# Nanobody changes against a cyanobacterial NIL domain-containing protein

The target is the NIL domain-containing protein from Cyanophyceae.

Target sequence: MSSDTATTELRIRLCIPEPRRNEPIIYTLITEYQLQVNIAAATMGANGIGEGWFDLSLAGPSERIEEAIAYLRTNGLEVWTESEPTDW

Starting nanobody: QVQLQESGGGLVQAGGSLRLSCAASGHTFNILIMGWFRQAPGKEREFVGAITWLLGRISYADSVKDRFTISRDNAKNTVYLEMNNLKPEDTAVYYCAAKKAVLTGGGSYTDEIYWGQGTQVTVSS

Co-folded model of the target and the binder:
């Protein structure tokens, strides 16, 4: 078994407000946190007007994923993680 | 704020089927889970089933497993409960619920649960 068994995957939903669209947020996740990032879905307004919502898959060591989520939240971005269906 | 509106309740004979709908409106982007609860007269409200908003993972109460199906329509912000092979013990007010993450400042989140007004389901023998 390779060291890849120590990696994990987390799905998040990220909101990027219109004024912040030119910031290299996904680039930072890949380059500074060394995560594999897949865009599973995206929703944007007509002609890119308004906020964008992105469903991302983050893959990598769990510690790096946690640091990346902390980075996003400390930077004031709305980040939603998956819950259990029974978590009421 | 999120508003939930249930519909589709009614009277049905045992063995019959019924489809409930719950439409969410307002600020819906941070809903984590939508689900169904029910309350029979004299009993406590009980979990029926729920679906997660991001990955669509589903869980059901054991009493309705294999008879009820939850689905969602993301474009309509609507969750559905298809109830098949209904039994008199399924008679209850069915409530839609949504669990929403609310940002509290400083990057912290707290969970809020929103409830619909309920829709009556009556299963006659």
């Amino acid at each position: 078994m390779s060291s890849d068994t120590a990696t994990t995957e987390l799905r998040i939903r990220l909101c990027i407000p219109e004024p912040r669209r030119n910031e290299p947020i996904i680039y930072t996740l890949i380059t500074e946190y060394q995560l594999q990032v897949n865009i599973a879905a995206a929703t944007m307004g007509a002609n890119g007007i308004g906020e964008g919502w992105f469903d991302l898959s983050l893959a990598g060591p769990s510690e790096r994923i946690e640091e990346a989520i902390a980075y996003l939240r400390t930077n004031g971005l709305e980040v939603w993680t998956e819950s259990e269906p029974t978590d009421w | 704020q999120v508003q939930l509106q249930e519909s589709g309740g009614g009277l049905v004979q045992a063995g019959g089927s019924l489809r409930l709908s719950c439409a969410a409106s307002g600020h819906t982007f941070n809903i984590l889970i939508m689900g169904w609860f029910r309350q029979a007269p004299g009993k406590e409200r009980e979990f029926v089933g729920a679906i997660t908003w991001l990955l669509g993972r589903i869980s059901y109460a054991d009493s309705v497993k294999d008879r009820f199906t939850i689905s969602r329509d993301n474009a309509k912000n609507t969750v559905y409960l298809e109830m098949n092979n209904l039994k008199p013990e399924d008679t209850a007010v069915y409530y839609c619920a949504a669990k929403k993450a609310v940002l509290t400042g400083g990057g912290s989140y707290t969970d809020e649960i929103y409830w619909g007004q309920g829709t009556q389901v009556t299963v006659s023998s």

The structures and the outcomes here are computed, not measured: each effect on binding is a call made from how well a structure prediction model rated the modelled interface. Residues are numbered sequentially along each chain shown.

## Trial 1: isoleucine 33 to proline, leucine 54 to phenylalanine, tyrosine 109 to histidine

Three binder loops changed together. In CDR1, Ile33 packed on the target's Ser83, Pro85, Asp87 and Trp88. In CDR2, Leu54 lay against target Arg11's neighbours Ile12 and Arg13, and against Glu82. In CDR3, Tyr109 packed on target Trp80.

The triple variant was a poorer predicted binder than the incumbent, which stayed as it was. The model gave no dependable placement for the new side chains, so their contacts cannot be read. Proline is a likely suspect, since it restricts the backbone and offers less side chain than isoleucine, but the three effects cannot be separated.

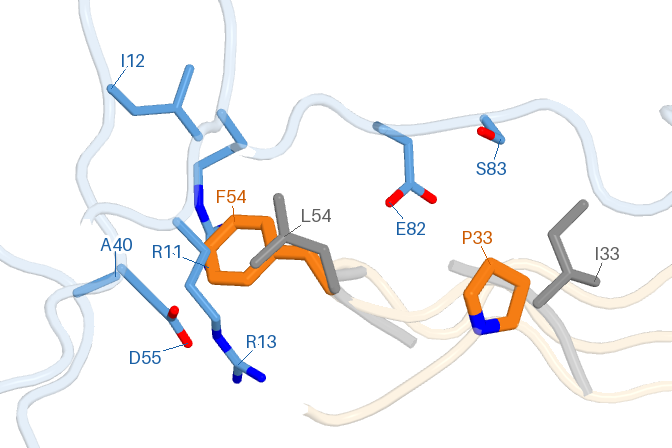
Leucine 54 to phenylalanine and isoleucine 33 to proline, with the old side chains in gray, the new ones in orange and target residues, including Arg13, Glu82 and Ser83, in blue; the variant is laid onto the earlier design's pose. Dashes in these pictures mark polar contacts in a single prediction; some don't hold up in repeat predictions, and the text doesn't count them.

## Trial 2: glycine 35 to phenylalanine, alanine 50 to valine, tyrosine 109 to arginine

Gly35 in CDR1 had only marginal contact with target Trp88, while Ala50 in CDR2 packed on that same tryptophan. Tyr109 in CDR3 again started from its place against target Trp80.

Predicted affinity fell, and none of the changes was kept. The interface was not modelled with enough confidence to say where the new residues sat. Phenylalanine and valine both add bulk near Trp88, which may have crowded that site, though the arginine could equally have contributed.

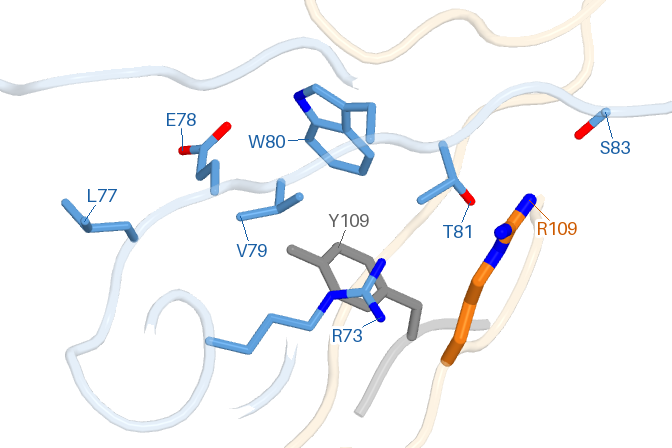
Tyrosine 109 to arginine, with the variant laid onto the earlier design's pose, near target residues Glu78, Val79, Trp80 and Thr81.

## Trial 3: leucine 55 to tyrosine, arginine 57 to asparagine, alanine 97 to isoleucine

Two changes fell in CDR2. Leu55 packed on target Arg11 and Glu82, and its backbone hydrogen-bonded to Glu82. Arg57 formed salt bridges with target Glu82 and Glu84, its side chain hydrogen-bonded to the backbone of Ser83, and it packed on Pro85. The third change was in CDR3, where Ala97 packed on target Trp88.

The predicted effect was negative, and the incumbent remained in place. No reliable contacts emerged for the variant. Asparagine has no positive charge to offer the two glutamates, so the loss of Arg57 probably hurt, but the other two changes cannot be cleared.

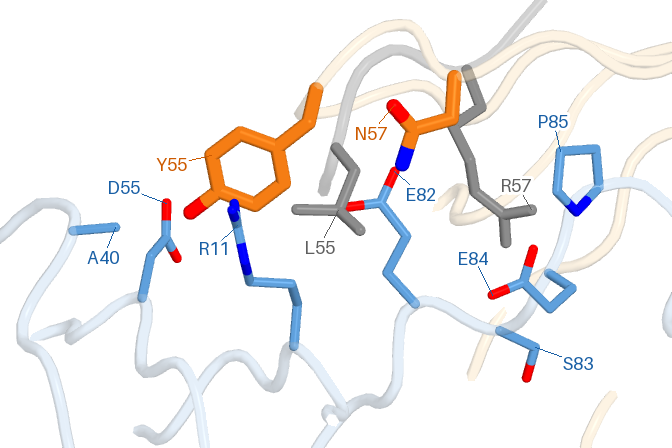
Leucine 55 to tyrosine and arginine 57 to asparagine, beside target residues Arg11, Glu82, Glu84 and Pro85.

## Trial 4: asparagine 30 to lysine, leucine 32 to serine, glycine 107 to aspartate

In CDR1, Asn30 packed on target Trp80, and Leu32 made slight contact with Trp80, Thr81 and Ser83. Gly107, in CDR3, had no steady contact with the target.

The set was predicted to be neutral: it scored about level with the incumbent, and the earlier residues were retained. The variant's pose was too uncertain to show what the new side chains did. The contacts therefore do not explain the result, and a neutral total could hide effects that cancel.

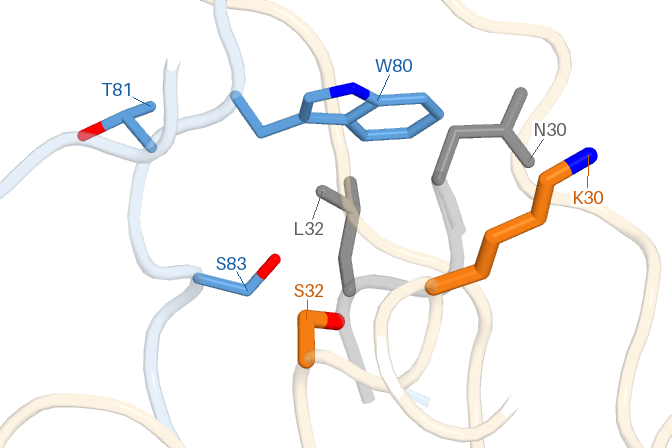
Asparagine 30 to lysine and leucine 32 to serine, near target residues Trp80, Thr81 and Ser83.

## Trial 5: phenylalanine 29 to tryptophan, alanine 97 to glycine, tyrosine 109 to phenylalanine

Phe29 in CDR1 packed on the target's Trp53. In CDR3, Ala97 sat against target Trp88 and Tyr109 against target Trp80. The changes enlarged one aromatic, removed a methyl group and removed a hydroxyl, respectively.

Together they scored below the incumbent and were not adopted. The new contacts could not be placed with confidence. Glycine gives Trp88 less to pack against than alanine does, which may be part of the cost, but this trial cannot apportion it.

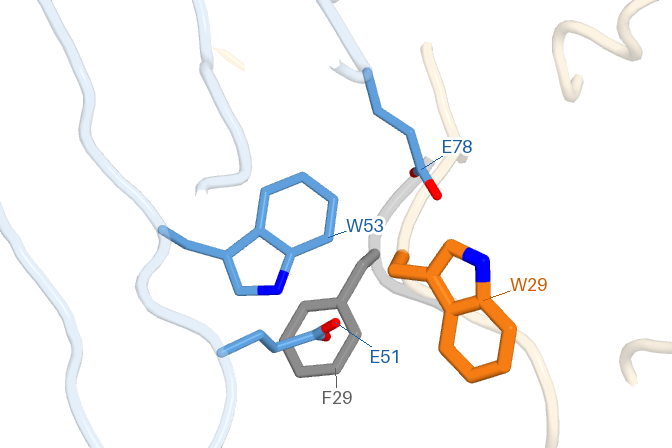
Phenylalanine 29 to tryptophan, with the variant laid onto the earlier design's pose, near target residues Glu51, Trp53 and Glu78.

## Trial 6: isoleucine 33 to leucine, glycine 35 to tyrosine, isoleucine 58 to phenylalanine

Ile33 still packed on target Ser83, Pro85, Asp87 and Trp88. Nearby, Gly35 made only slight contact with Trp88, and Ile58 in CDR2 did the same with Pro85.

This combination was predicted to be deleterious, so the incumbent carried on unchanged. Once more the variant had no trustworthy pose. Leucine is close to isoleucine in size and polarity, so the two added aromatic rings look like the more probable source of trouble, though that is only an inference.

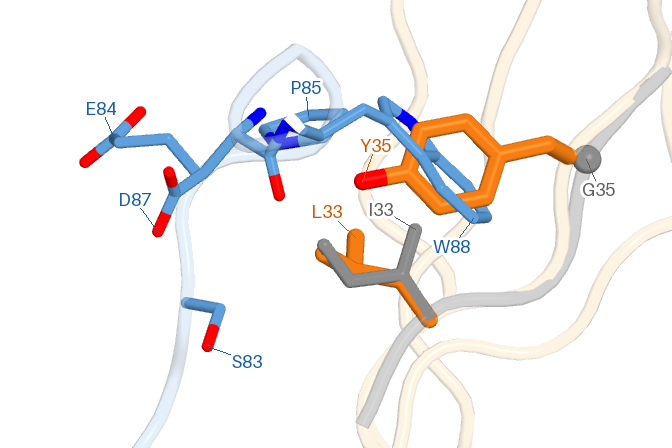
Isoleucine 33 to leucine and glycine 35 to tyrosine, with the variant laid onto the earlier design's pose, near target residues Ser83, Pro85, Asp87 and Trp88.

## Trial 7: alanine 97 to isoleucine

This change also appeared in trial 3, and here it stood alone. Ala97, in CDR3, packed its small side chain on target Trp88.

Even by itself, the isoleucine made a poorer predicted binder, and alanine stayed. The model did not settle on a clear position for the new side chain. The likely reason is size: isoleucine is considerably bulkier than alanine and may not fit beside Trp88. The result also suggests that this change contributed to the fall in trial 3.

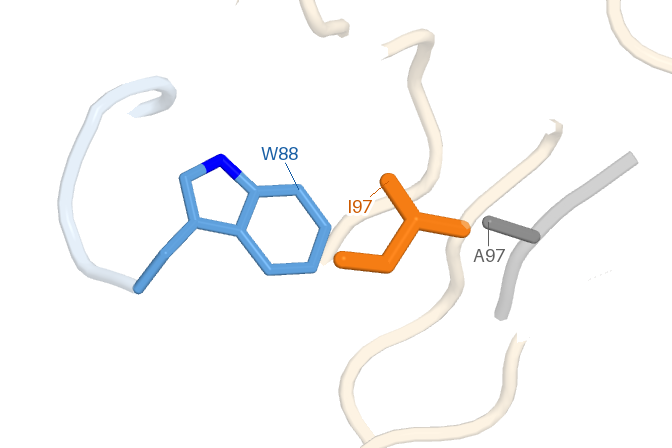
Alanine 97 to isoleucine, facing target Trp88.

## Trial 8: phenylalanine 29 to glutamine, tryptophan 53 to serine, alanine 101 to glycine

Binder Phe29 packed on the target's Trp53. The binder's own Trp53, in CDR2, had only marginal contact with target Arg13, and Ala101 in CDR3 packed on target Trp80.

Predicted affinity rose by a large margin, and all three changes were carried into a new incumbent. Gln29 still packed on target Trp53, and its backbone gained a hydrogen bond to Arg13. Ser53 touched Arg13 and Glu82 lightly, Gly101 kept only slight contact with Trp80, and the backbone of Leu54 gained a hydrogen bond to Arg11. Each new side chain is smaller than the old one, so relief of crowding is a plausible reading, but the credit belongs to the set.

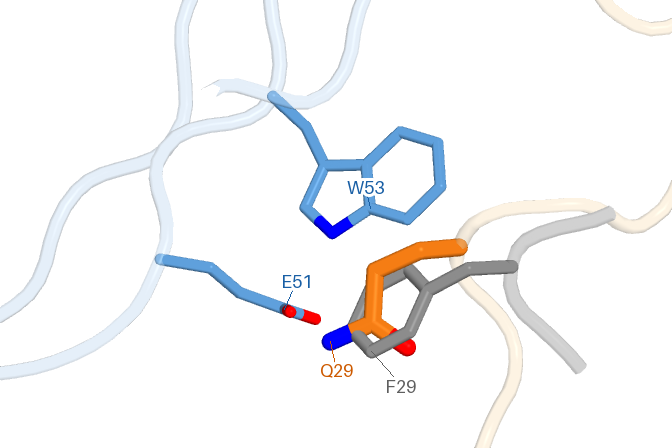
Phenylalanine 29 to glutamine, near target residues Glu51 and Trp53.

## Trial 9: serine 108 to proline

Ser108 lies in CDR3 and had no steady contact with the target.

The single change scored far above the incumbent and was carried forward. Pro108 did not touch the target either. The differences appeared elsewhere: Leu32 now packed on target Arg13, Thr81 and Glu82, while Ile33 lost its packing on Pro85 and Asp87, and Leu54 lost Thr81. Proline restricts the backbone, so it may have helped hold the loop in a favorable shape. The contacts alone do not prove this.

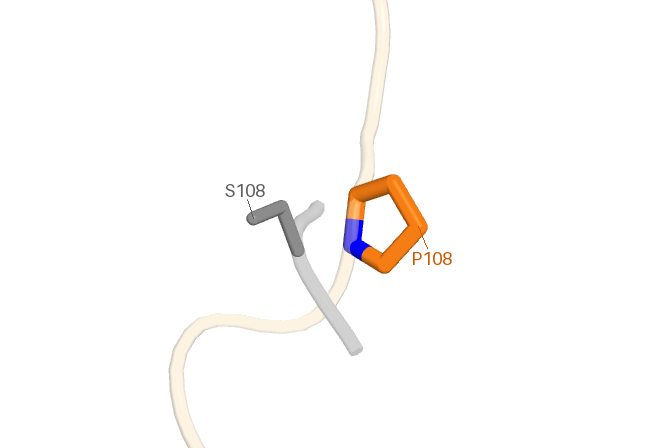
Serine 108 to proline, with the old binder laid onto the new pose; no target residue is close enough to be drawn.

## Trial 10: isoleucine 113 to phenylalanine

Ile113, near the end of CDR3, packed on target Trp88.

The phenylalanine was predicted to be strongly deleterious, and isoleucine was retained. Phe113 still packed on Trp88, so the direct contact survived. Around it, however, the contact shifts of trial 9 reversed: Leu32 lost Arg13, Thr81 and Glu82, while Ile33 regained Pro85 and Asp87 and Leu54 regained Thr81. The larger aromatic ring may have disturbed how the binder settled against the target.

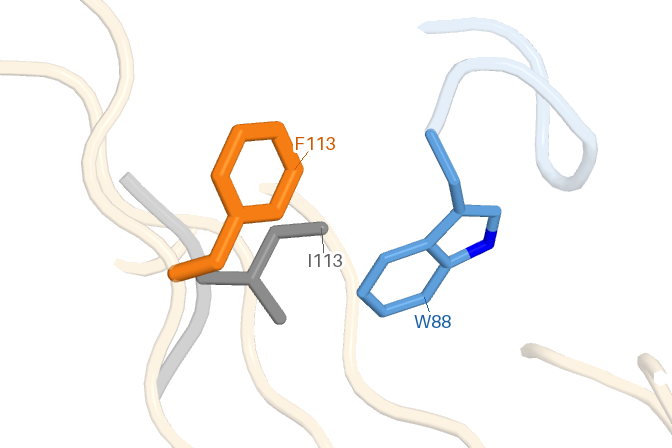
Isoleucine 113 to phenylalanine, with the old binder laid onto the new pose, beside target Trp88.

## Trial 11: histidine 27 to phenylalanine, alanine 97 to glycine, glycine 101 to alanine

His27, in CDR1, made slight contact with target Glu51 and Trp53. Ala97 packed on target Trp88. Gly101, which arrived in trial 8, had marginal contact with Trp80 and Thr81; alanine here restored the starting residue.

The combination fell far below the incumbent in predicted affinity, and none of it was kept. The variant's interface could not be modelled reliably. Glycine 97 again offers Trp88 less nonpolar surface than alanine, which may have contributed, but no single change can be blamed.

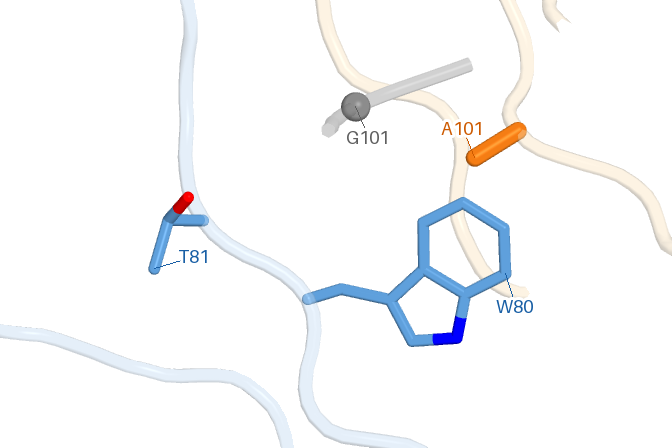
Glycine 101 to alanine, with the variant laid onto the earlier design's pose, near target residues Trp80 and Thr81.

## Trial 12: alanine 50 to serine

Ala50, in CDR2, packed on target Pro85 and Trp88. Serine is only slightly larger but brings a polar hydroxyl.

The change made a much poorer predicted binder, and alanine stayed. Ser50 kept its packing on Trp88, and its side chain hydrogen-bonded to the backbone of Pro85. Elsewhere, Ile33 lost Ser83, Lys100 lost Trp80, and the side chain of Thr104 lost its hydrogen bond to the backbone of Val79. The new bond evidently did not make up for the rest in the prediction, perhaps because a polar group suits this largely nonpolar spot less well.

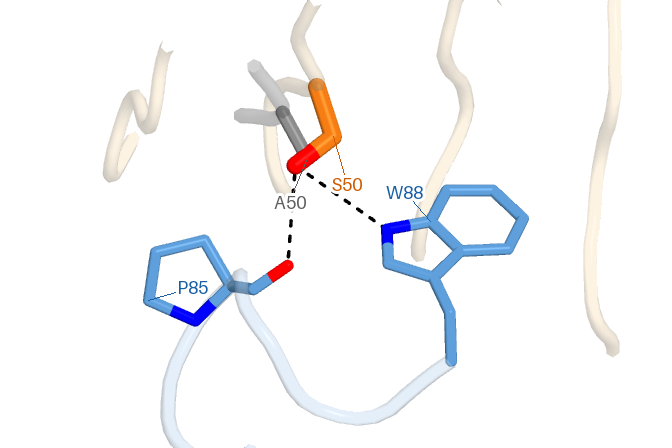
Alanine 50 to serine, near target residues Pro85 and Trp88.

## Trial 13: glycine 105 to serine

Gly105, in CDR3, had only a marginal contact with target Arg73.

Replacing it was strongly unfavorable in the prediction, so glycine remained. Ser105 had no steady target contact, and the neighboring Thr104 side chain lost its hydrogen bond to the backbone of Val79. Glycine allows backbone shapes that other residues do not, so the loop may depend on it here. The contact changes are too small to settle the matter.

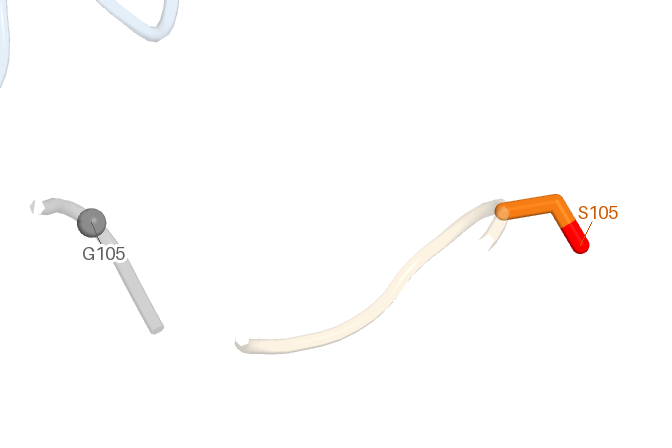
Glycine 105 to serine, with the old binder laid onto the new pose; no target residue is close enough to be drawn.

## Trial 14: asparagine 30 to isoleucine, leucine 55 to lysine, threonine 104 to leucine

Asn30 packed on target Trp80. Leu55 packed on Arg11, with a backbone hydrogen bond to Glu82. Thr104 packed on Val79 and bonded to that residue's backbone through both its own backbone and its side chain.

The trio was a better predicted binder, by a plain margin, and all three changes joined the incumbent. Ile30 packed on target Trp53 as well as Trp80. Lys55 packed on Arg11 and Glu82 and kept its backbone bond. Leu104 gave up the side-chain bond but kept the backbone pairing and packed on both Val79 and Thr81. There were losses too: Arg57 lost its salt bridge with Glu82 and its bond to the Ser83 backbone, and Lys100 lost Trp80. Extra nonpolar contact from Ile30 and Leu104 probably helped, though the gain belongs to the trio.

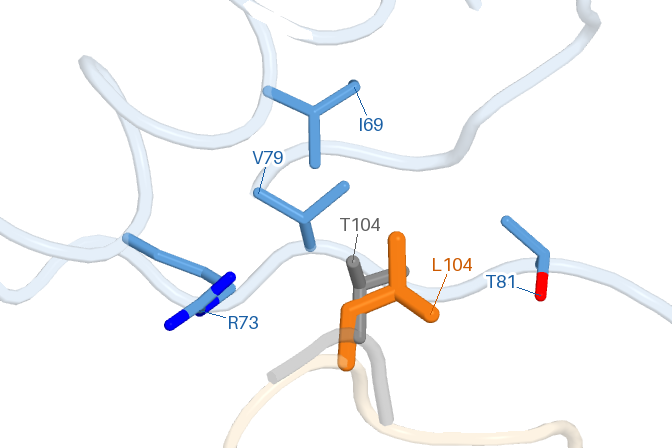
Threonine 104 to leucine, near target residues Ile69, Arg73, Val79 and Thr81.

## Trial 15: alanine 50 to serine

The change from trial 12 came up again, now beside Ile30, Lys55 and Leu104. Ala50 still packed on target Pro85 and Trp88.

This time it was predicted to be neutral, and alanine was kept. Ser50 made the same contacts as before: packing on Trp88 and a side-chain hydrogen bond to the backbone of Pro85. No contacts were lost elsewhere, unlike in trial 12. The penalty there may therefore have come from the disturbed surroundings more than from serine itself.

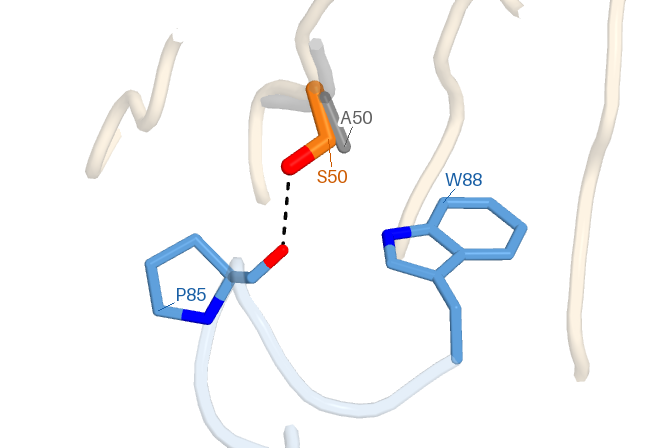
Alanine 50 to serine in the later design, near target residues Pro85 and Trp88.

## Trial 16: lysine 99 to asparagine, leucine 103 to glycine, glycine 105 to glutamate

All three positions are in CDR3. Lys99 formed a salt bridge with target Asp87, hydrogen-bonded through its side chain to that residue's backbone, and packed on Trp88. Leu103 packed on Glu78 and Trp80. Gly105 lightly touched Arg73.

Predicted affinity dropped sharply, and the incumbent held. Asn99 kept only Trp88, Gly103 was left with slight contact to Val79 and Trp80, and Glu105 still barely reached Arg73. Arg57 regained its salt bridge with Glu82 and its bond to the Ser83 backbone, and the backbone of Ile31 bonded to Arg13, yet these did not rescue the score. Losing both a charge pair and a nonpolar side chain is a likely cause.

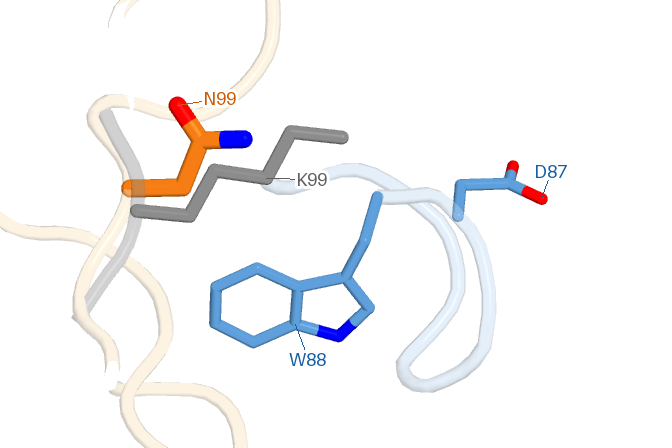
Lysine 99 to asparagine, near target residues Asp87 and Trp88.

## Trial 17: serine 53 to asparagine, lysine 99 to leucine, leucine 104 to aspartate

Ser53 in CDR2 had a backbone hydrogen bond to target Glu82. Lys99 held its salt bridge and side-chain bond to Asp87 while packing on Trp88. Leu104 packed on Val79 and Thr81 and paired with Val79 through its backbone.

The result was far below the incumbent, and nothing was adopted. Asn53 preserved the backbone bond, and Leu99 kept Trp88 but lost both links to Asp87. Asp104 kept its backbone pairing but exchanged its packing on Val79 and Thr81 for packing on Arg73. Ile30 also lost Trp53, and Leu54 lost Arg13. The missing positive charge at 99 and the polar, charged residue at 104 both plausibly hurt.

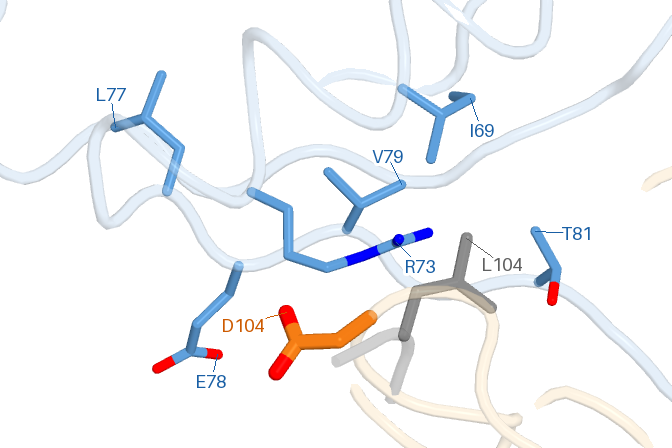
Leucine 104 to aspartate, near target residues Arg73, Glu78, Val79 and Thr81.

## Trial 18: arginine 57 to lysine

Arg57, in CDR2, formed a salt bridge with target Glu84 and packed on Pro85. Lysine is also positively charged.

The change made no real difference to predicted affinity, and arginine stayed. Lys57 reproduced both contacts, and Lys99 additionally packed on Asp87. Keeping the positive charge probably explains why so little changed.

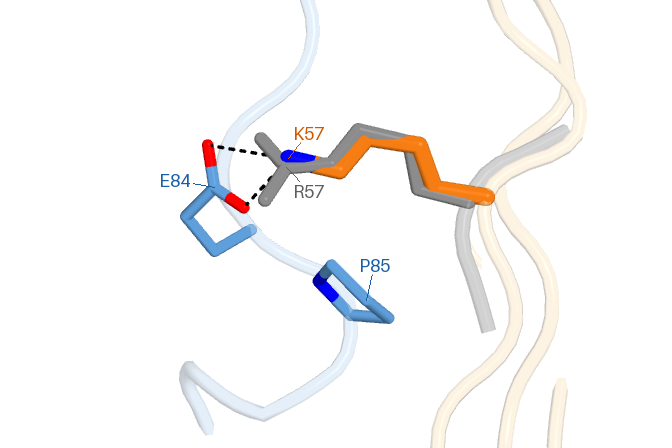
Arginine 57 to lysine, near target residues Glu84 and Pro85.

## The best design

The best design was the incumbent set in trial 14. It differs from the start by glutamine 29, isoleucine 30, serine 53, lysine 55, glycine 101, leucine 104 and proline 108, and it scored far above the starting nanobody as a predicted binder.

Final nanobody: QVQLQESGGGLVQAGGSLRLSCAASGHTQIILIMGWFRQAPGKEREFVGAITSLKGRISYADSVKDRFTISRDNAKNTVYLEMNNLKPEDTAVYYCAAKKGVLLGGGPYTDEIYWGQGTQVTVSS

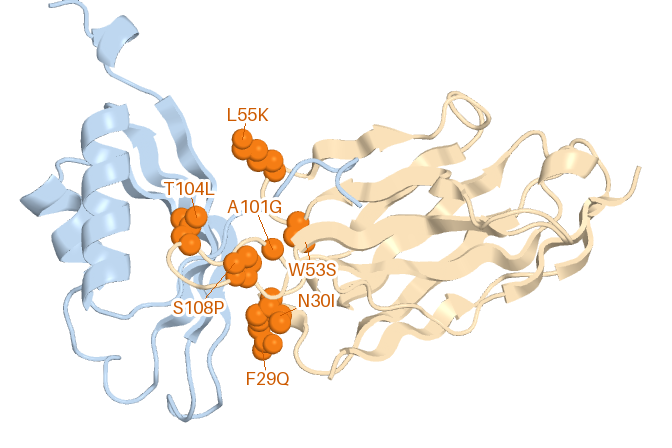
The whole final complex, with the target in pale blue, the binder in pale orange and the side chains that differ from the start as orange spheres.

## What this target wants from a binder

The predictions favor a snug, mostly nonpolar surface around target Trp88. Phe37, Phe47, Ala50, Ala97 and Ile113 all pack there. Position 97 should stay alanine: isoleucine alone scored lower, and glycine appeared only in sets that fell. Position 113 favors isoleucine over phenylalanine. Serine at 50 ranged from strongly unfavorable to neutral depending on its surroundings, so alanine is the safer choice.

Positive charge suits the acidic stretch of the target. At 57, arginine and lysine were interchangeable in the final design, with either one pairing with Glu84. Lys99 pairs with Asp87, and both sets that removed its charge fell sharply, although other changes came with them.

Nonpolar side chains suit the region around target Trp53, Val79, Trp80 and Thr81. Ile30, Leu103 and Leu104 serve it in the final design, while glycine at 103 and aspartate at 104 each appeared in sets that fared far worse. The evidence for these positions comes only from combined changes.

Loop shape seems to matter as much as direct contact. Proline 108 brought a large predicted gain without touching the target, and serine in place of glycine 105 brought a large loss. Glutamine 29, serine 53 and glycine 101 are favored as a group, with their separate shares unknown.

The main things to avoid are added bulk beside Trp88, loss of positive charge opposite Glu84 and Asp87, and substitution of glycine 105.